Researcher: The target is a DUF2383 domain-containing protein from Verrucomicrobiota, or possibly one domain of it: MKEQKEIVSVIDDLIQTLKDGQEGFKQAAEGVKAPQLKSLFNEYSNQRSQFATELQSQARSLGRSQPEESGSAAGALHRTWINLKSAITSGDDHAILAECERGEDSAVEQYEKAMNDNLPAQFLEIVSRQYSEIKNAHDRIKHLRDTAKAS

The starting design is an 84-residue minibinder: SKKEEILKILEKLESGEGENYPESFKILIKILLKYFKKTNPDPENMDKETKELLKRLFEVLMKQFPNLKKEERKKFDKIIRLLD

This is the structural model for those sequences.
Amino acid sequence: MKEQKEIVSVIDDLIQTLKDGQEGFKQAAEGVKAPQLKSLFNEYSNQRSQFATELQSQARSLGRSQPEESGSAAGALHRTWINLKSAITSGDDHAILAECERGEDSAVEQYEKAMNDNLPAQFLEIVSRQYSEIKNAHDRIKHLRDTAKAS
Amino acid sequence: SKKEEILKILEKLESGEGENYPESFKILIKILLKYFKKTNPDPENMDKETKELLKRLFEVLMKQFPNLKKEERKKFDKIIRLLD
Repeated sequence: MKEQKEIVSVIDDLIQTLKDGQEGFKQAAEGVKAPQLKSLFNEYSNQRSQFATELQSQARSLGRSQPEESGSAAGALHRTWINLKSAITSGDDHAILAECERGEDSAVEQYEKAMNDNLPAQFLEIVSRQYSEIKNAHDRIKHLRDTAKAS
Repeated sequence: SKKEEILKILEKLESGEGENYPESFKILIKILLKYFKKTNPDPENMDKETKELLKRLFEVLMKQFPNLKKEERKKFDKIIRLLD
């Protein structure tokens, strides 16, 4: 099993990924024209906020009131949402969907890394459940992006 | 051993044929295989809390993949019984 400090670091990286997604989907919802996309992205933003809360609770249960030395967000993950404001300015729902797909593709990769990193059963159960929902969201966004281009 | 039985079932699930299950299902099965191949997750040596967490994980997987065939569901049920 991983040492407690290493587990907290992995969980902190996932929390940052979730918070990046929460903010990204919030901005995407504000920027898209289609009402059904606006509703969907708000739903995903709320889901990511709730997932982050679940992981924060687990980090606290390790005997810490807050994650230690977790202030260094993964810069590579932040980069995947970097073009969202440009996509919103373009007024193009397809461009916004493309940036959401990139952000979610990165989140999927981070969750797969975490699950491969020898998590204790407690964290594996939570992280694998969240992973399944994030993968479903990614696949749905990819489909919506591809459908928007065809029209 | 119960560990060996669980590994055999997971290997059959990983190698499953003729079905287009989601990529996430296949990845989760690989993760579980890796988990059970590591040192000492034999159900005979697990504490009750760990067994309950793993049973919940397998129950959640079945719920998240509602299109599983009857054979795959039986395999999950067998794993859950081995964790009793």

How does it sit?

Modeller: All structures and binding outcomes here are computed, not measured. From the binder's helix 2, Ser24, Ile27, Leu28, Ile31 and Tyr35 cover a target patch that includes Met115, Leu124 and Tyr131, while Lys34 and Lys38 make hydrogen bonds. From helix 3, Leu53, Leu54, Leu57, Val60 and Gln64 follow the target helix from Ala121 to Ser132.

Researcher: Binder Leu28 rests against target Met115, Ser128 and Tyr131. Could Leu28Ala cost the binder some of its grip?

Modeller: Yes, the predicted grip loosens sharply, and no reliable pose emerges. Alanine probably leaves a hollow where leucine filled a largely hydrophobic site.

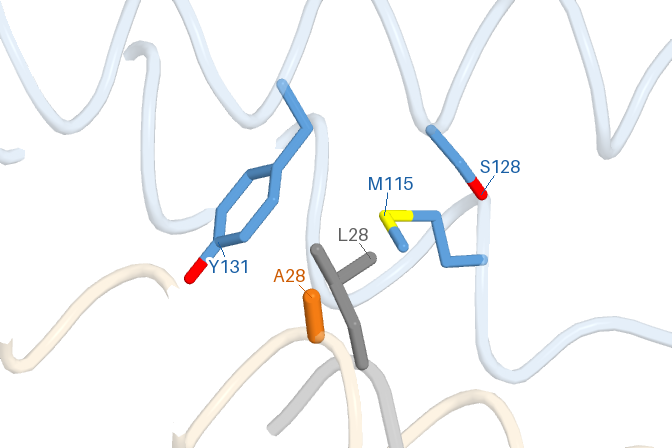
Leu28Ala, with the old side chain gray, the new one orange, and target Met115, Ser128 and Tyr131 blue. Throughout, dashed lines are the polar contacts of just the one model drawn; the text counts only contacts that most of the models share.

Researcher: Binder Gln64 touches and hydrogen-bonds to target Ser132. Does Gln64Leu lose or gain affinity against the starting design?

Modeller: It loses a great deal of predicted affinity, and its placement becomes uncertain. Leucine's side chain cannot hydrogen-bond, which likely suits this polar spot poorly.

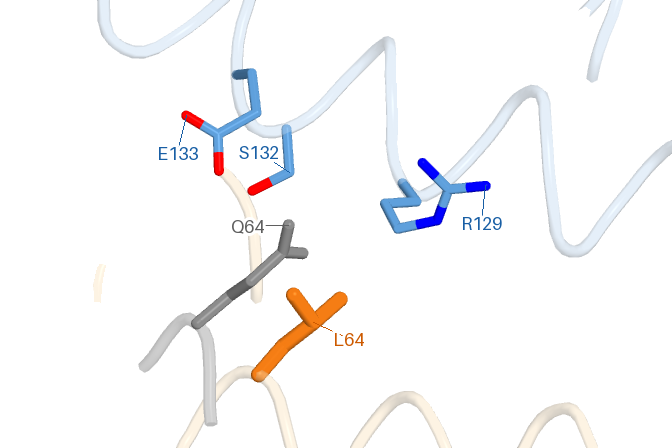
Gln64Leu beside target Arg129, Ser132 and Glu133.

Researcher: Binder Lys38 lies against Asn118, in a target loop, and hydrogen-bonds to it. Does Lys38Phe disrupt association?

Modeller: Yes, modelled association is badly disrupted, with no dependable pose. A rigid nonpolar ring presumably cannot replace lysine's flexible reach and hydrogen bond.

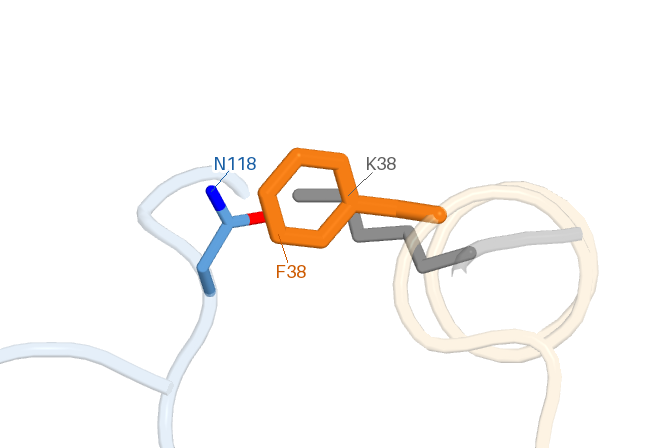
Lys38Phe laid onto the earlier design's pose, with target Asn118.

Researcher: Could Leu28Val, at the binder's contact with target Met115, Ser128 and Tyr131, weaken the grip?

Modeller: Yes, the expected grip is far looser, and the binder cannot be placed with confidence. Valine is hydrophobic too, but probably too short to fill leucine's space.

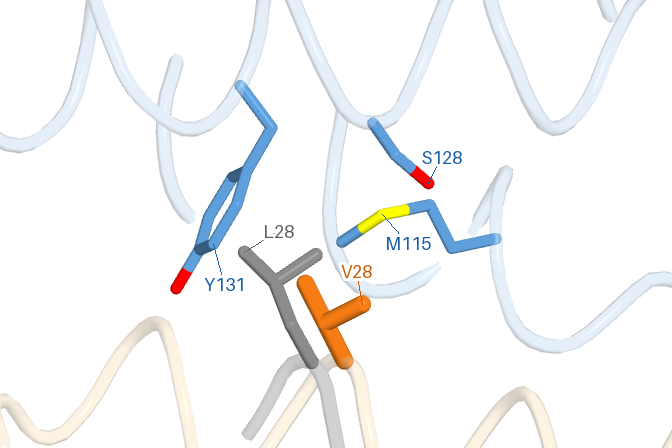
Leu28Val with target Met115, Ser128 and Tyr131.

Researcher: Binder Ile31 contacts target Met115 and Asn116. Does affinity rise or fall with Ile31Ala?

Modeller: Predicted affinity falls. Alanine still reaches Met115 but not Asn116, and the reduced packing may account for the loss.

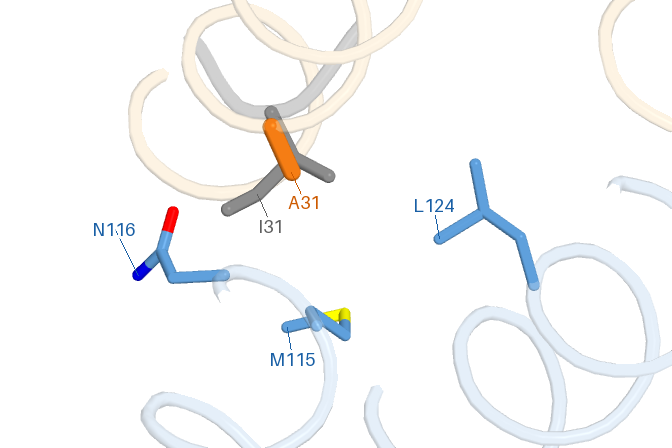
Ile31Ala near target Met115, Asn116 and Leu124.

Researcher: Binder Glu23, on helix 2, only grazes target Lys135. Does Glu23Asp disturb association?

Modeller: No, computed association is essentially unaffected. The shorter aspartate makes no persistent target contact, but there was apparently little to lose. The starting design remains the current lead.

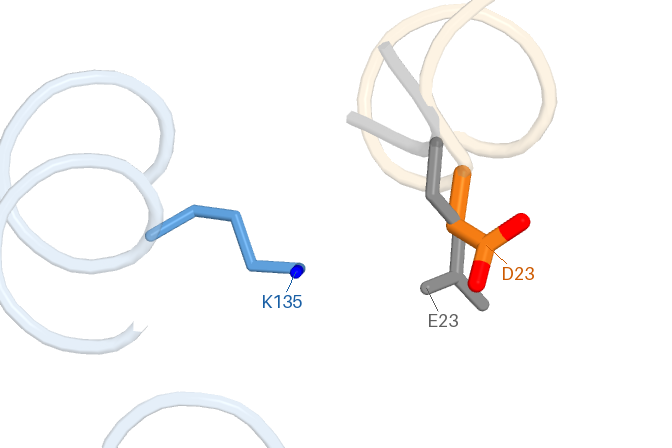
Glu23Asp and target Lys135.

Researcher: Binder Leu57 sits against target Leu124 and Glu125. Could Leu57Ile cost some grip?

Modeller: No, the predicted grip tightens, and this variant becomes the current lead. Isoleucine keeps both partners, and binder Leu53 now also reaches Glu125. Branching nearer the backbone may settle helix 3 more snugly.

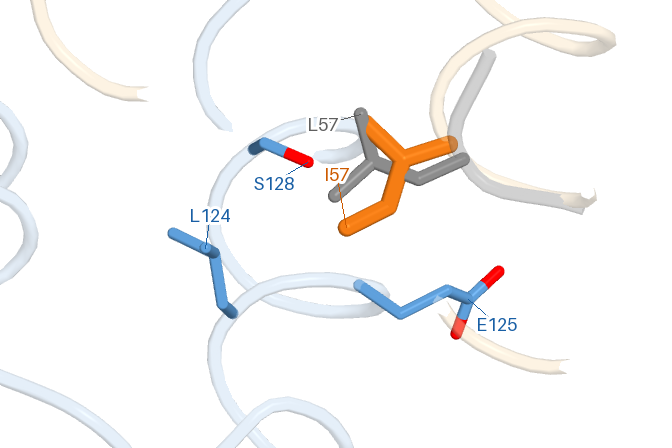
Leu57Ile with target Leu124, Glu125 and Ser128.

Researcher: Leu28Phe enlarges the binder residue facing target Met115, Ser128 and Tyr131. Is affinity lost or gained relative to the current lead?

Modeller: Much of the predicted affinity is lost, and no trustworthy pose remains. The ring is probably too bulky, so the site seems to limit size in both directions.

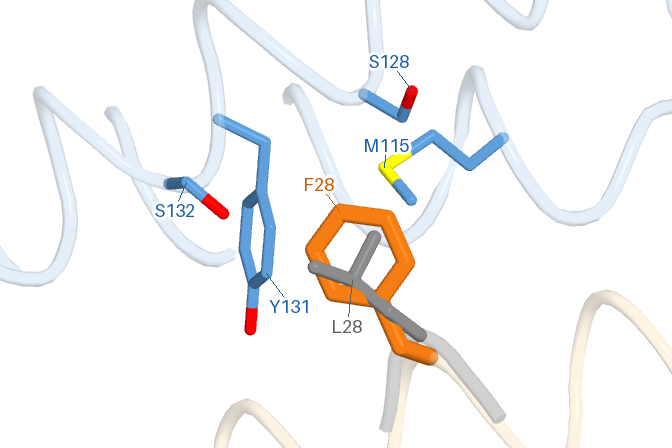
Leu28Phe with target Met115, Ser128, Tyr131 and Ser132.

Researcher: Binder Ile27 now touches target Glu112 and Tyr131. Does Ile27Val disrupt association?

Modeller: No, modelled association is promoted. Valine touches the same residues, so the contacts don't explain the gain. The current lead now carries Ile27Val and Leu57Ile.

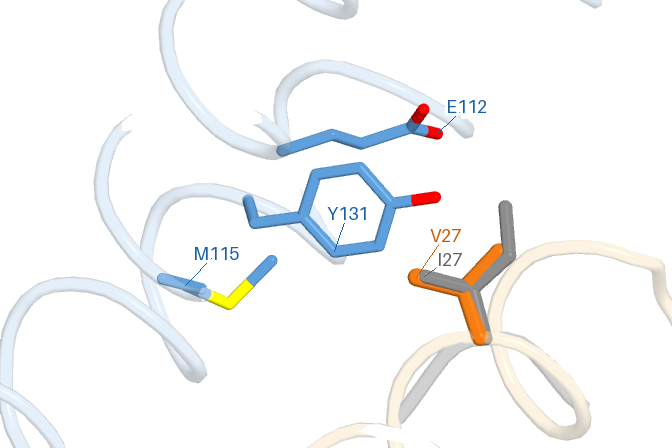
Ile27Val beside target Glu112, Met115 and Tyr131.

Researcher: In that design, binder Gln64 hydrogen-bonds to target Ser132 and the backbone of target Arg129. Could Gln64Arg loosen the grip?

Modeller: Yes, the computed grip loosens greatly. Arginine trades those bonds for packing and a salt bridge with target Glu133. Elsewhere, binder Lys34 loses its bond to the backbone of target Asn116, and binder Arg56 its salt bridge to target Glu125. Accommodating the longer side chain may shift the whole interface.

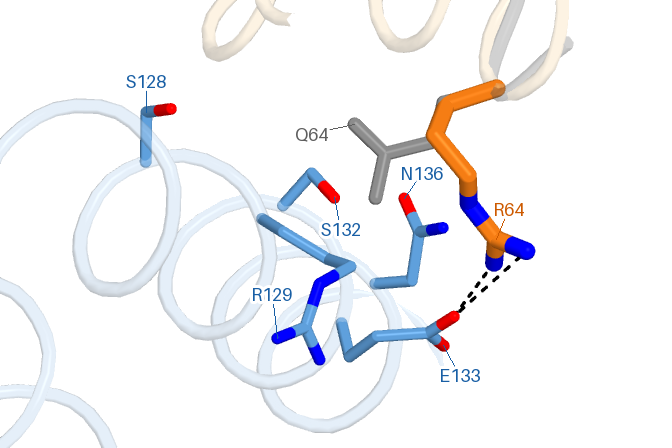
Gln64Arg with target Ser128, Arg129, Ser132, Glu133 and Asn136.

Researcher: Binder Ile57 meets target Leu124 and Glu125. Does Ile57Tyr lose or gain affinity?

Modeller: It loses predicted affinity. Tyrosine keeps both contacts and adds packing and a hydrogen bond with target Ser128. However, binder Val27 and Leu53 part from target Glu112 and Ala121 respectively, and binder Gln64 loses its bond to target Ser132. The ring may wedge the surfaces apart.

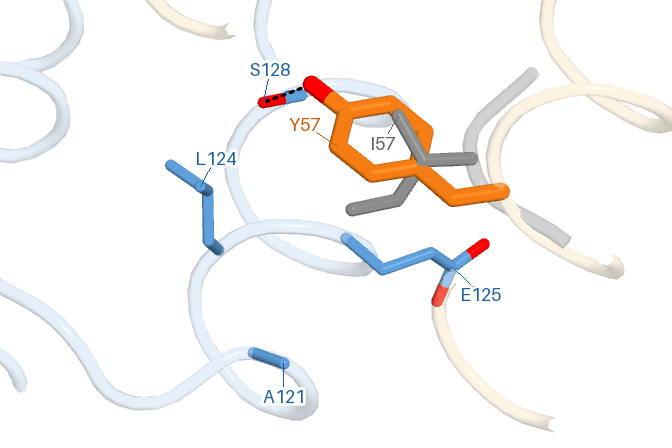
Ile57Tyr among target Ala121, Leu124, Glu125 and Ser128.

Researcher: Binder Leu53 leans on target Ala121, Gln122 and Glu125. Does Leu53Ser interfere with association?

Modeller: No, association is predicted to improve. Serine gives up Gln122, stays against Ala121 and hydrogen-bonds to Glu125. A hydroxyl probably suits that carboxylate better than a hydrocarbon does. This change joins the current lead.

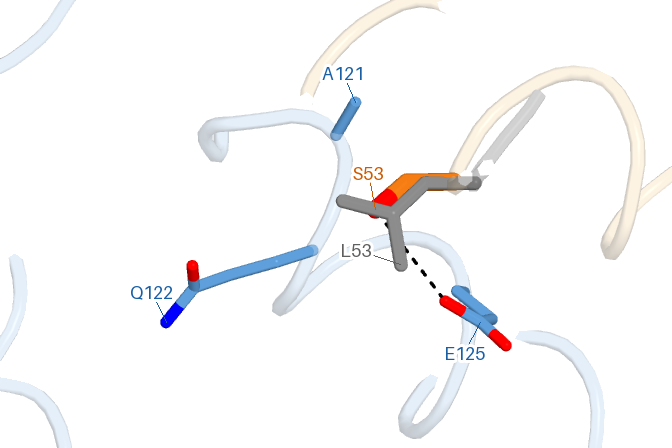
Leu53Ser with target Ala121, Gln122 and Glu125.

Researcher: Leu28Asp replaces the binder leucine between target Met115, Ser128 and Tyr131. Could it cost some grip?

Modeller: Yes, the modelled grip weakens severely, leaving the pose unresolved. Burying a charge here is likely costly, on top of losing leucine's packing.

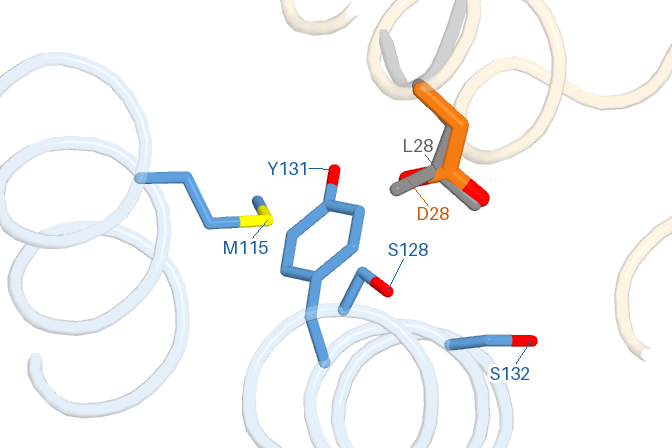
Leu28Asp laid onto the earlier design's pose, with target Met115, Ser128, Tyr131 and Ser132.

Researcher: Binder Lys34 hydrogen-bonds to both the backbone and side chain of target Asn116. Which way does Lys34Asn move affinity?

Modeller: The prediction shows no real gain or loss. Asparagine only brushes Asn116, suggesting that those bonds contribute little overall. The current lead keeps lysine.

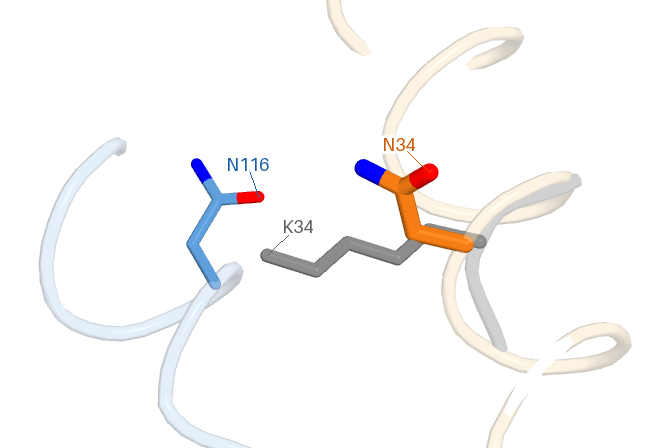
Lys34Asn and target Asn116.

Researcher: Binder Ser24 lies against target Tyr131 and Lys135. Does Ser24Gly disrupt association?

Modeller: No, expected association is about the same. Glycine hardly reaches either residue, but binder Gln64 gains hydrogen bonds to target Glu133 and Asn136, which may compensate. Serine stays.

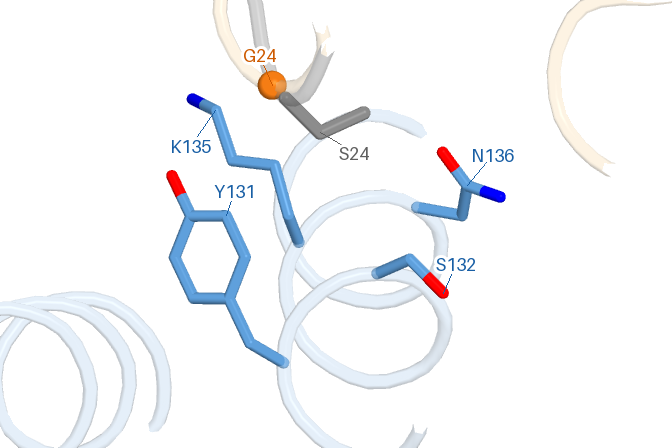
Ser24Gly near target Tyr131, Ser132, Lys135 and Asn136.

Researcher: Binder Ile31 now contacts target Met115, Asn116 and Leu124. Could Ile31Phe reduce the grip?

Modeller: Yes, the predicted grip is much weaker. Phenylalanine retains Met115 and Leu124, but binder Ser24, Val27 and Leu28 lose contact with target Tyr131, Glu112 and Ser128 respectively. Its bulk probably lifts helix 2 away.

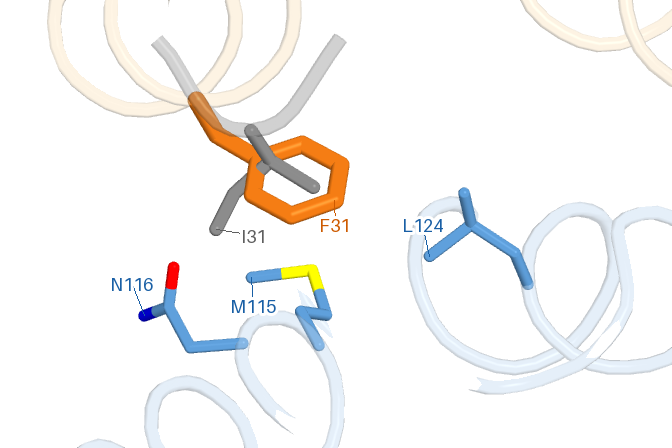
Ile31Phe beside target Met115, Asn116 and Leu124.

Researcher: Starting from those same isoleucine contacts, does Ile31Ala lose or gain affinity in the current lead?

Modeller: Neither, as computed affinity stays about level. Alanine only skims target Met115 and Asn116. Binder Lys34 gains packing against Asn116, while binder Val60 leaves target Arg129. This change hurt the starting design, so the intervening changes may have made the interface more forgiving. Isoleucine is retained.

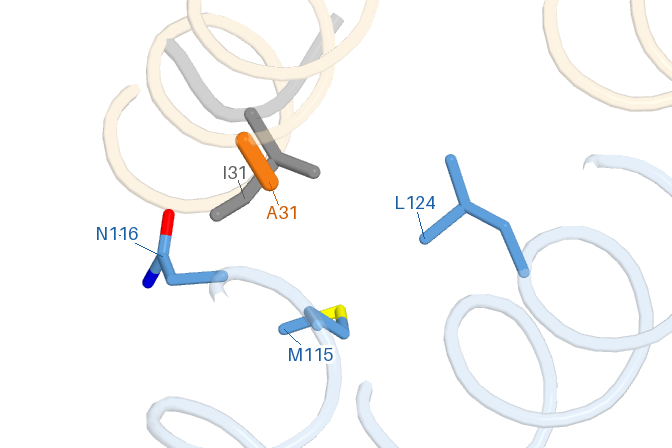
Ile31Ala with target Met115, Asn116 and Leu124.

Researcher: Binder Val27 rests on target Glu112 and Tyr131. Does Val27Phe disturb association?

Modeller: No, modelled association is practically unchanged. Phenylalanine keeps both partners and adds target Met115, so there appears to be room for a ring but no benefit from it. Valine stays.

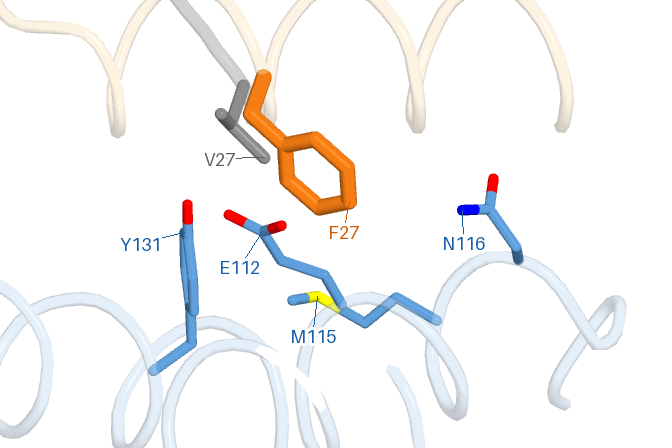
Val27Phe with target Glu112, Met115, Asn116 and Tyr131.

Researcher: Which design comes out best overall?

Modeller: The one carrying Ile27Val, Leu53Ser and Leu57Ile. It is predicted to bind far better than the start, with a confidently modelled interface. Its sequence is: SKKEEILKILEKLESGEGENYPESFKVLIKILLKYFKKTNPDPENMDKETKESLKRIFEVLMKQFPNLKKEERKKFDKIIRLLD

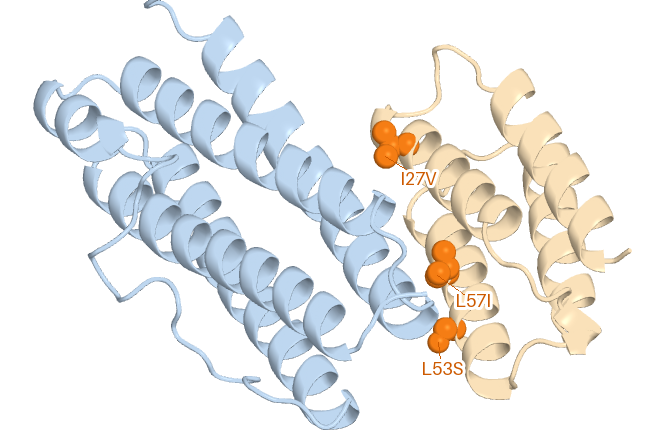
The final complex, with the target pale blue, the binder pale orange, and side chains that differ from the start as orange spheres.

Researcher: What does this target want from a binder?

Modeller: The predictions favor closely fitted aliphatic side chains bordered by polar ones. Binder position 28 needs leucine against target Met115, Ser128 and Tyr131, as the smaller, aromatic and charged replacements all fare far worse. Position 57 does best with isoleucine against target Leu124 and Glu125. At 27, valine beats isoleucine and phenylalanine is tolerated. At 31, isoleucine is the safer choice, since alanine's effect depends on the rest of the design.

Around that core, the predictions favor binder Ser53 bonding to target Glu125, binder Gln64 near target Arg129 and Ser132, and lysine over phenylalanine at binder position 38. Binder positions 23, 24 and 34 tolerate the smaller residues tried. The things to avoid are rings at 28, 31 and 57, and leucine or arginine at 64. A new hydrogen bond or salt bridge can be a poor trade when it comes with lost contacts elsewhere.